# Designing a minibinder against a PAS domain-containing protein

The target is a PAS domain-containing protein from Alphaproteobacteria.

Target sequence: MNGSGETNGVEILSRYIDPEKTPIDYQVEILRYWNEKRGERFAPRWDEFSLYELPPRAIPLINVTDIVPKPLKSTYRFWGSGLTEVFGGDYTGKGPQDVPPKTRGINMKGGCARLVRDRVPNFEIKDFETEKGLFGRALILRVIFSDDGETVNKGLNSYFFESLTGRSKLTDFYETVFSKVG

Starting binder sequence: QDYPISEGMTEAEAEALVEAAERGEMTDEQVYELIKTLFKMAKKNPKFQDLYFRIAEVAKARR

A model of the two together, with the target as the first chain:
């Protein structure tokens, strides 16, 4: 999957950038912690990584996926409360295909496929147009886990949201990007 | 100030508009119109992607 947003009538433009270049302070900390836990391995085990060691401000905007790579299937094990506000629902126990397109153009499917294919973290900047014609941005750091040292079997997705056309300069949550223009 | 914005503009025309926006010569409404237009153009043709991202930064700075 190439991370393209061409499907489902939702307009998305994205690019992938070196994860080390994320400008978001808690994403820098997540990547540092992830690298510390994996050492020289391509990924840490899930039991070596604790959400509670992450900055508290990051946790509402995280989800964690259980991943079966062949055939690719993923299920949300953890779904942060801030993501519930942004996507309009709590998708714990569900997968990316269950997250409706009406949650303003965020298409999560390609990012997971890319993690499994490449077996390294990624950092995606997605710009999207809302149903009200306003433009928002998601900065998404993704890191991986391998419990057997061979297959990618979990992912963590860290989000930061901002408005490109709203009035708020402080946009840690979807609500501030979309509710202030409405 | 008249800044004609259309999906038919060339890369050079689009760049001139983005540069005008970067110099602060456009209203918020003109910047948003340019964002919408360049977003659609960049979806169709990757050569416009960098111009789209430049205008998006202008809009972000004006928030």
């Amino acid at each position: 999957m190439n991370g393209s947003g061409e499907t489902n009538g939702v307009e998305i433009l994205s690019r992938y950038i070196d994860p080390e270049k994320t400008p978001i302070d808690y994403q820098v900390e997540i990547l540092r912690y992830w690298n510390e836990k994996r050492g020289e391995r391509f990924a840490p085990r899930w039991d070596e990584f604790s959400l509670y060691e992450l900055p508290p401000r990051a946790i509402p905007l995280i989800n964690v996926t259980d991943i079966v790579p062949k055939p690719l299937k993923s299920t949300y094990r953890f779904w942060g409360s801030g993501l519930t506000e942004v996507f309009g629902g709590d998708y714990t126990g569900k997968g990316p295909q269950d997250v409706p397109p009406k949650t303003r153009g965020i298409n999560m499917k390609g990012g997971c496929a890319r993690l499994v294919r490449d077996r390294v973290p990624n950092f995606e900047i997605k710009d999207f147009e809302t149903e009200k014609g306003l433009f928002g941005r998601a900065l998404i750091l993704r890191v991986i886990f391998s419990d057997d040292g061979e297959t990618v079997n979990k992912g963590l997705n860290s989000y930061f949201f901002e408005s490109l056309t709203g009035r708020s300069k402080l946009t840690d949550f979807y609500e501030t990007v979309f509710s202030k223009v409405g | 100030q008249d800044y004609p914005i259309s999906e038919g503009m060339t890369e050079a025309e689009a760049e001139a508009l983005v540069e005008a926006a970067e110099r602060g010569e456009m209203t918020d409404e003109q910047v948003y119109e340019l964002i919408k237009t360049l977003f659609k153009m960049a979806k169709k043709n990757p050569k416009f992607q960098d111009l789209y991202f430049r205008i998006a930064e202008v809009a972000k700075a004006r928030r």

All structures and binding effects described here are computed predictions, not experimental measurements.

## Binder helix 2 and the surface around target F135

Does the binder attach to the target better after Y32D? No, it is predicted to attach less well than the starting design. Y32, on the binder's second helix, rests against target T165, and with aspartate there the model finds no reliable bound arrangement. A short, charged side chain is probably a poor substitute for the ring's packing surface.

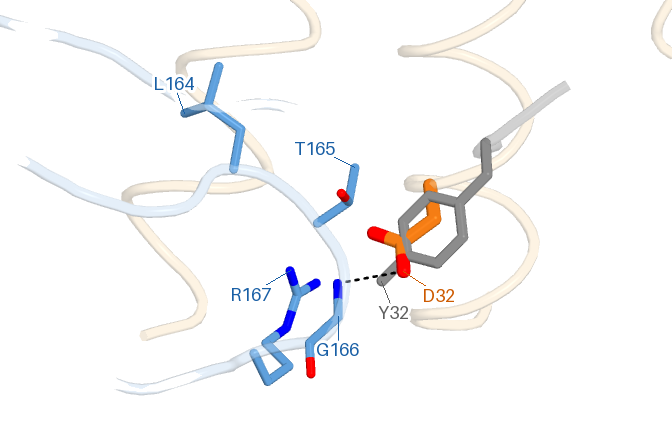
Y32D beside target L164, T165, G166 and R167, with the old side chain gray, the new one orange and target residues blue. These views use one predicted model apiece and draw its polar contacts as dashes; the description keeps to bonds found in a majority of the models.

Would one expect the Y32H+F39Q+R63Q mutant to bind less well than the starting design? Yes, much weaker binding is expected. Binder Y32 originally touches target T165, F39 nestles among target E11, I12, L13, D127 and F135, and the terminal R63 hydrogen-bonds to the backbone of target S163. The mutant cannot be placed with confidence. Making the well-surrounded F39 polar is a plausible cause, but the replacements cannot be judged separately.

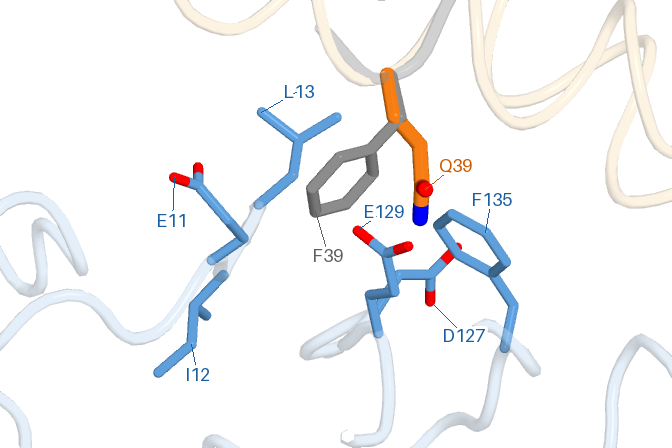
F39Q, laid onto the earlier design's pose, among target E11, I12, L13, D127, E129 and F135.

What happens to binding when the binder carries I35F? Predicted binding improves, making this the best design so far. Isoleucine at this helix 2 position touches only target F135, whereas phenylalanine also reaches L164 and T165, so the larger ring seems to span this mostly nonpolar patch better. Nearby, binder F39 trades target I12 for F128 and E129, and binder A42 meets target L13 as binder Q49 leaves it.

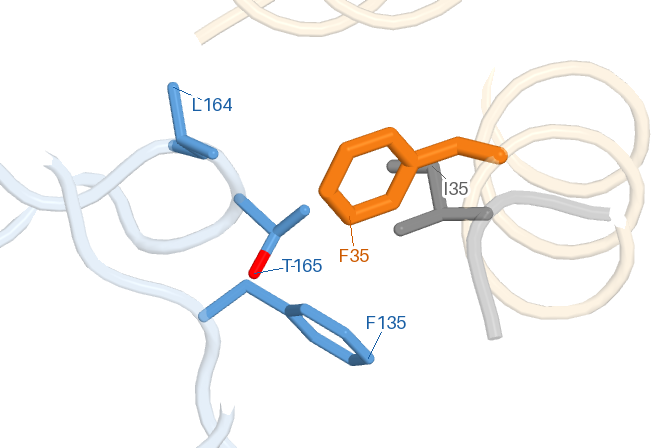
I35F with target F135, L164 and T165.

## Both helices along the target strand from E11 to R15

Briefly, what does F35P+F53M+K60R do to binding? It severely impairs it in the prediction, and no convincing complex emerges. The replacements remove the new ring at binder position 35, remove a helix 3 ring that lies on target L13, S14 and R15, and alter the binder's salt-bridge partner for target E162. Proline may also distort helix 2, though its share of the loss is unknown.

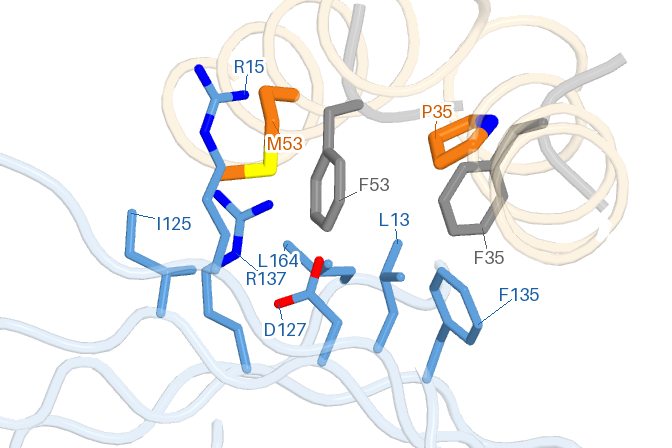
F53M and F35P with target L13, R15, I125, D127, F135, R137 and L164.

Does K43R raise binding? It doesn't; predicted binding is flat, so lysine stays for now. Both side chains reach from helix 2 to target E11 and L13, and arginine adds a salt bridge to E11 and a hydrogen bond to the backbone of target I12. Meanwhile, binder E57 loses a salt bridge to target R15, which may offset the gain.

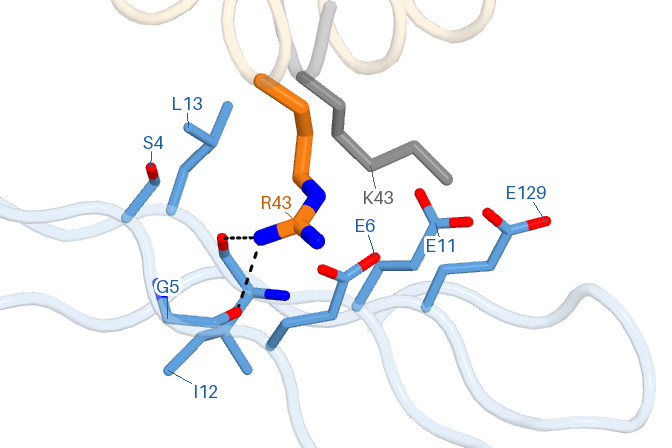
K43R near target E11, I12, L13 and E129.

Is the F53W mutant an upgrade or a downgrade? It is a predicted upgrade, and W53 joins F35 in the best design so far. Tryptophan keeps phenylalanine's contacts with target L13, S14 and R15 and extends to D127. Its broader ring probably lets helix 3 cover more of the target's strands.

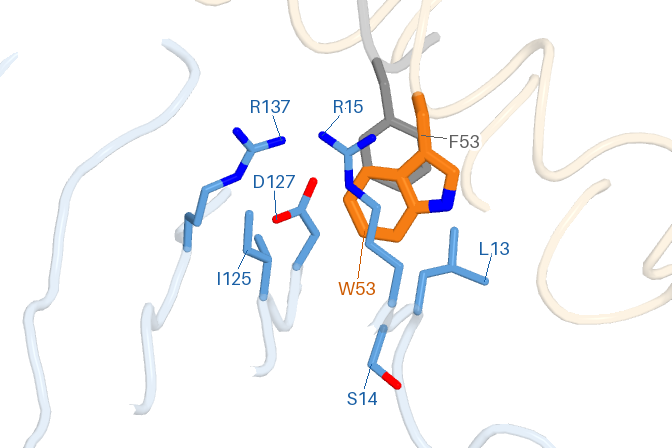
F53W against target L13, S14, R15, I125, D127 and R137.

Does the binder attach better after Y52F? No, it is predicted to attach far less well. Either ring at this helix 3 position lies against target L13 and D127, but only tyrosine has the hydroxyl that hydrogen-bonds to D127. Without it, binder W53 also slips off target L13 and D127, and binder R63 off target L164. That bond may therefore both satisfy a partly covered carboxylate and hold the helix in place.

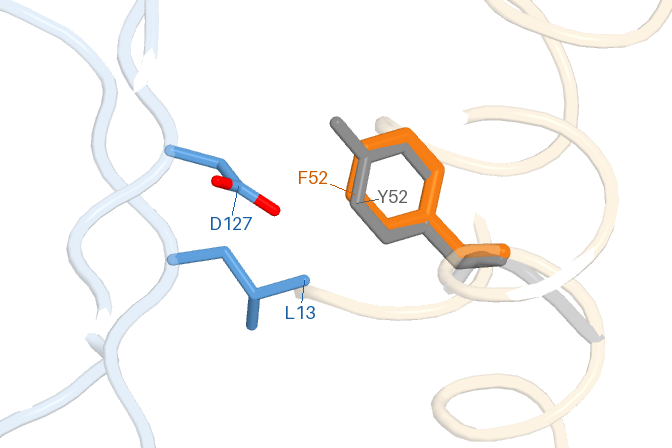
Y52F with target L13 and D127, the old binder laid onto the new pose.

Would one anticipate weaker binding from K43R+Q49S+K60R than from the best design so far? No, better binding is expected, and all three replacements are carried forward. Binder R43 gains a salt bridge to target E11 and a hydrogen bond to the backbone of target I12. On helix 3, S49 gives up glutamine's faint brush with target L13, while R60 keeps lysine's contacts with target E162 and L164. Binder F35 loses touch with target T165. Although R43 makes the visible gains, K43R alone is neutral in the earlier design, so the credit belongs to the combination.

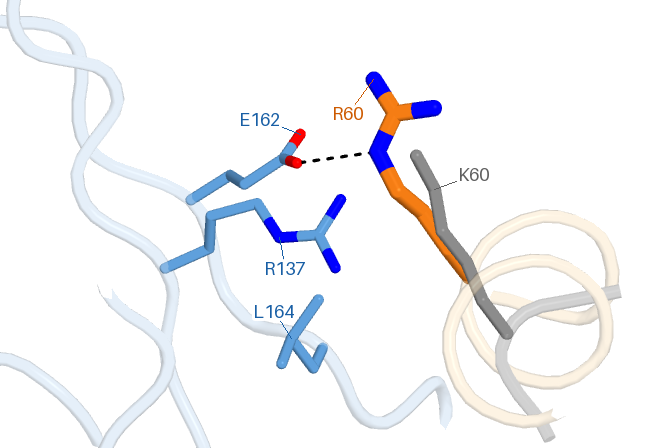
K60R with target R137, E162 and L164.

What happens when the binder carries A42V? Modelled binding deteriorates, so alanine stays. Both residues touch target L13 from helix 2, but with valine present, binder F39 loses target I12. The branched side chain may crowd a spot where the helix runs close to the strand.

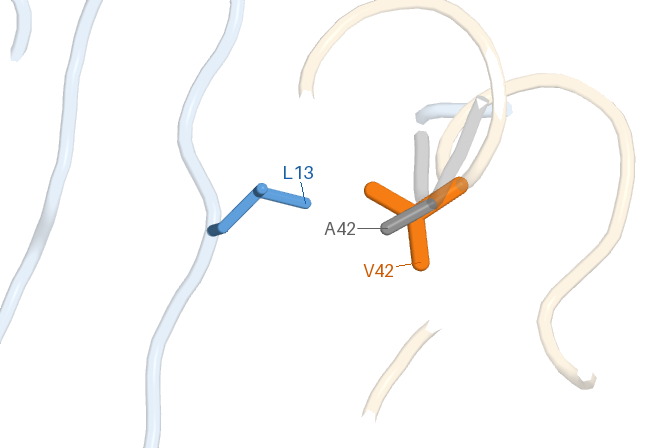
A42V beside target L13.

In short, how does E29R+F39V+W53D affect binding? It sharply impairs predicted binding, leaving no trustworthy bound structure. Binder E29 has no lasting target contact, but F39 and W53 both have broad footprints, with W53 now reaching target I125 too. Losing both rings probably hollows out the interface, and an aspartate at position 53 could repel target D127.

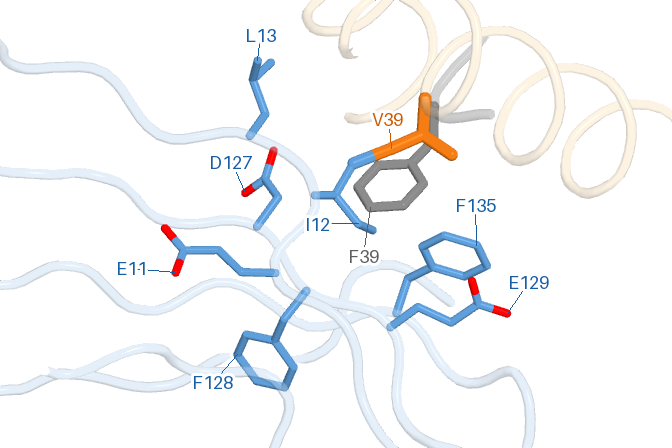
F39V among target E11, I12, L13, D127, F128, E129 and F135.

Does D28N+F35W+R43L raise binding? It doesn't; it lowers computed binding a great deal. Binder position 28 stays clear of the target, and W35 touches target F135 and L164 just as phenylalanine does. Binder L43 still leans on target E11 and L13 but cannot make arginine's salt bridge or hydrogen bond, and binder F39 loses target I12. The missing polar bonds, an oversized ring at position 35, or both could be responsible.

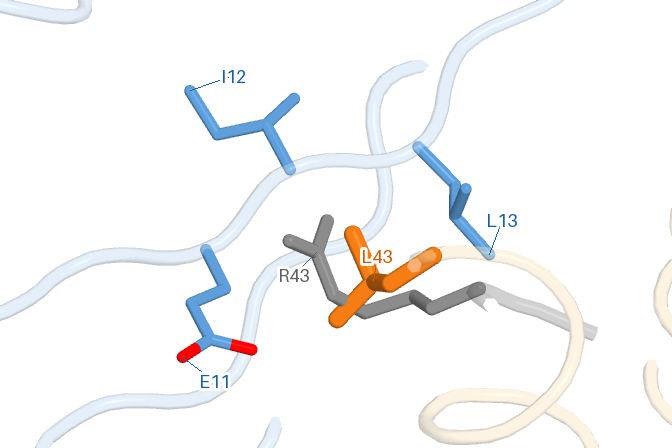
R43L with target E11, I12 and L13.

## The target strands from D127 to R137

For binding, is E57Y an upgrade or a downgrade? It is a large predicted downgrade. Glutamate on binder helix 3 forms a salt bridge with target R137, while tyrosine finds no stable partner. The negative charge may be especially useful because binder R60 also sits near R137, where an acid could soften the repulsion between them.

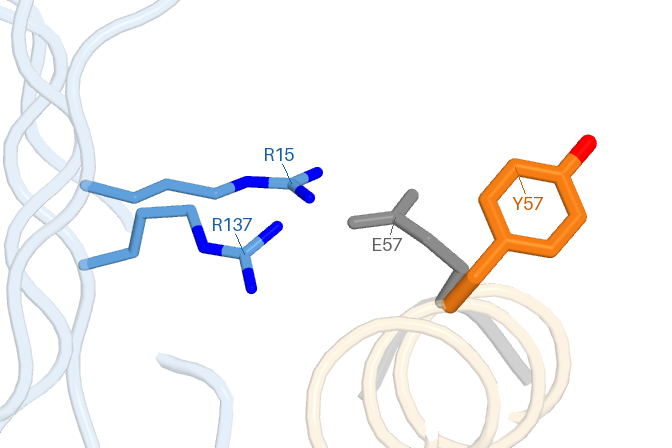
E57Y with target R15 and R137.

Does the binder hold on better after Y32F+F39Y+R43K? No, its predicted hold is weaker. Binder F32 keeps the contact with target T165. Binder Y39 gains a hydrogen bond to the backbone of target E129 but lets go of E11, I12 and D127. Binder K43 lacks arginine's polar bonds, and R60 packs less closely with target E162. The new hydrogen bond apparently cannot repay these combined losses.

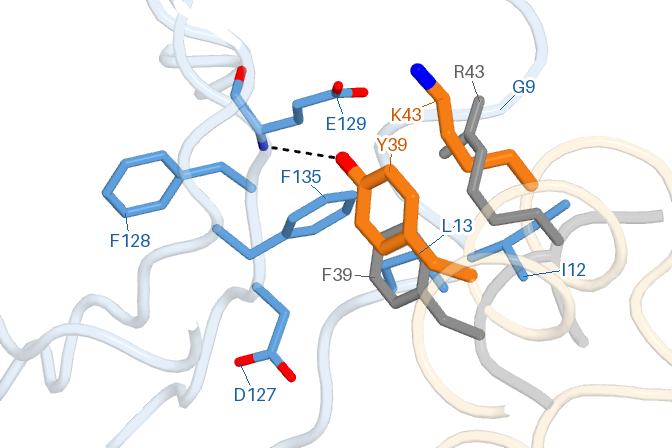
F39Y and R43K near target I12, L13, D127, F128, E129 and F135.

Would one expect K36F+F39G+R60E to bind less well than the best design so far? Yes, far weaker binding is expected, and the model cannot settle on a complex. Beforehand, binder K36 and F39 both touch target F135, and binder R60 pairs with target E162. Glycine removes the central ring and may loosen helix 2, while glutamate would put like charges together at E162. Any of the replacements could contribute.

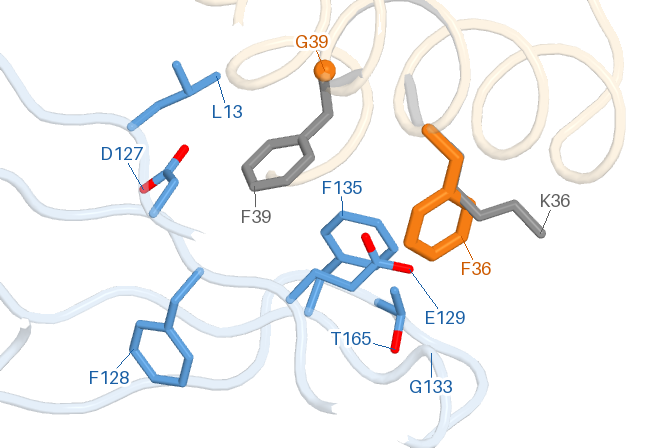
F39G and K36F, laid onto the earlier design's pose, near target L13, D127, F128, E129 and F135.

What becomes of binding with D28Q+Y32L+W53G? It is predicted to deteriorate badly. Binder position 28 again makes no lasting contact, and L32 still meets target T165. Glycine, however, abandons everything binder W53 covers: target L13, S14, R15, I125 and D127. Elsewhere, binder F35 regains target T165 and F39 loses target I12. The missing tryptophan is the likeliest cause, though this mutant does not isolate it.

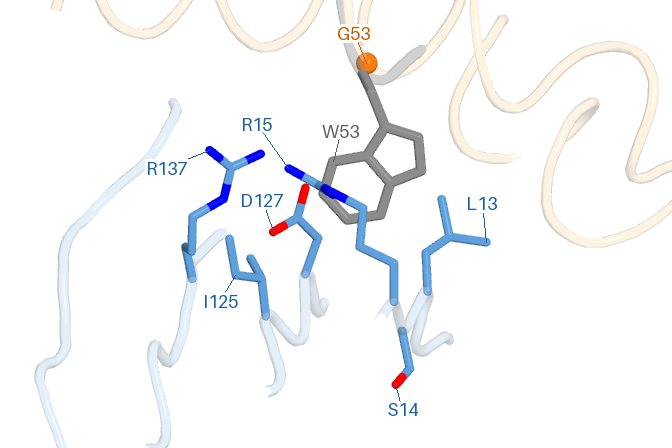
W53G with target L13, S14, R15, I125, D127 and R137.

Briefly, what does Y52K do? It greatly impairs predicted binding. Lysine could in principle pair with target D127, yet the mutant has no dependable docked position. Taken with Y52F, this suggests that the site needs both parts of the binder's tyrosine: a ring to lie on target L13 and a hydroxyl held toward D127.

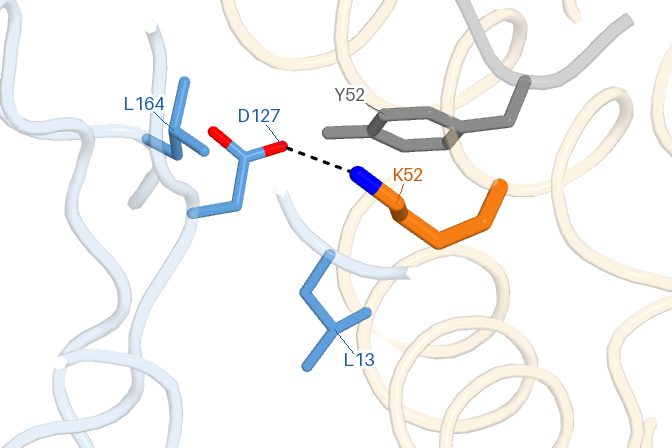
Y52K with target L13, D127 and L164.

## Helix 2 on either side of binder F39

Does K36R raise binding? It doesn't; computed binding stays about level, and lysine is retained. Either side chain rests on target F135, presumably through its hydrocarbon stem, and arginine finds no new partner. Binder R60 loses its packing against target E162 at little apparent cost.

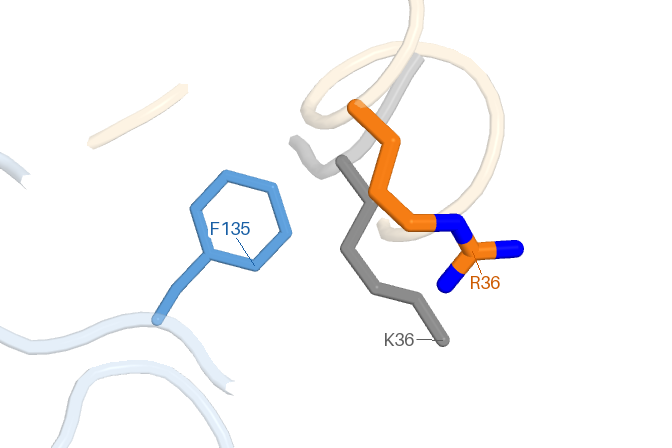
K36R beside target F135.

Is the A42P mutant an upgrade or a downgrade? It is a steep downgrade in modelled binding. Proline loses alanine's contact with target L13. Binder F39 shifts from target E11 and I12 toward R104, and binder R43 loses its salt bridge to target E11. Proline cannot donate a backbone hydrogen bond, so it probably distorts helix 2 and displaces its neighbors.

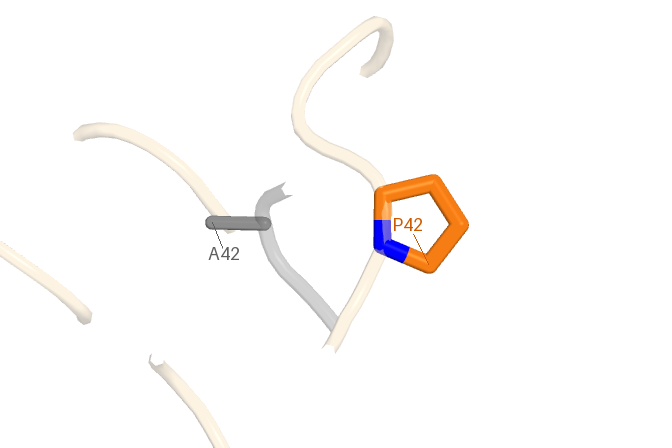
A42P, with the old binder laid onto the new pose.

## The whole interface

The best design overall is I35F+K43R+Q49S+F53W+K60R. It has a confidently modelled interface and is predicted to bind far better than the starting design.

Final binder sequence: QDYPISEGMTEAEAEALVEAAERGEMTDEQVYELFKTLFKMARKNPKFSDLYWRIAEVARARR

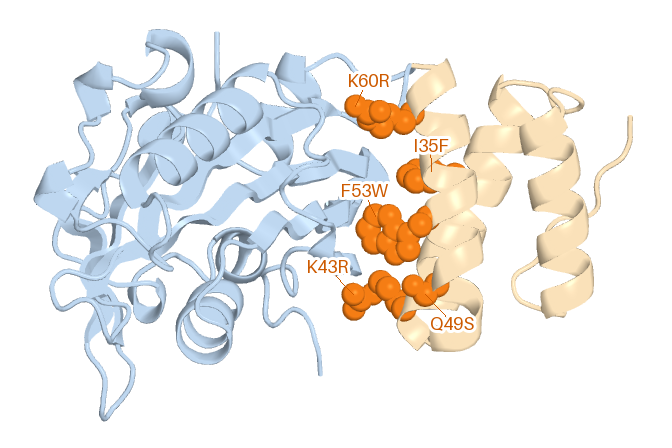
The final complex, with the target pale blue, the binder pale orange and side chains that differ from the start as orange spheres.

The predictions favor a binder that lays aromatic rings across this target's strands. Binder F35 covers target F135 and L164, F39 spans the surface from target L13 to F135, and W53 reaches from target R15 to D127. Binder Y52 adds a hydrogen bond to target D127, and neither phenylalanine nor lysine can stand in for it. Binder position 42 does best as a small, helix-friendly alanine, while position 32 appears to prefer a sizeable uncharged side chain against target T165.

Around this core, the predictions favor complementary charges: binder E57 opposite target R137, binder R43 opposite target E11, and binder R60 and R63 opposite target E162. The evidence is clearest for E57, since the gain with R43 and R60 appears only in combination. Binder position 36 accepts lysine or arginine.

The changes to avoid, by the same predictions, are proline in helix 2, extra bulk at position 42, aspartate at position 32, and loss of the Y52 hydroxyl or the E57 charge. Every mutant that strips the ring from position 39 or 53 also fares far worse, though always alongside other replacements.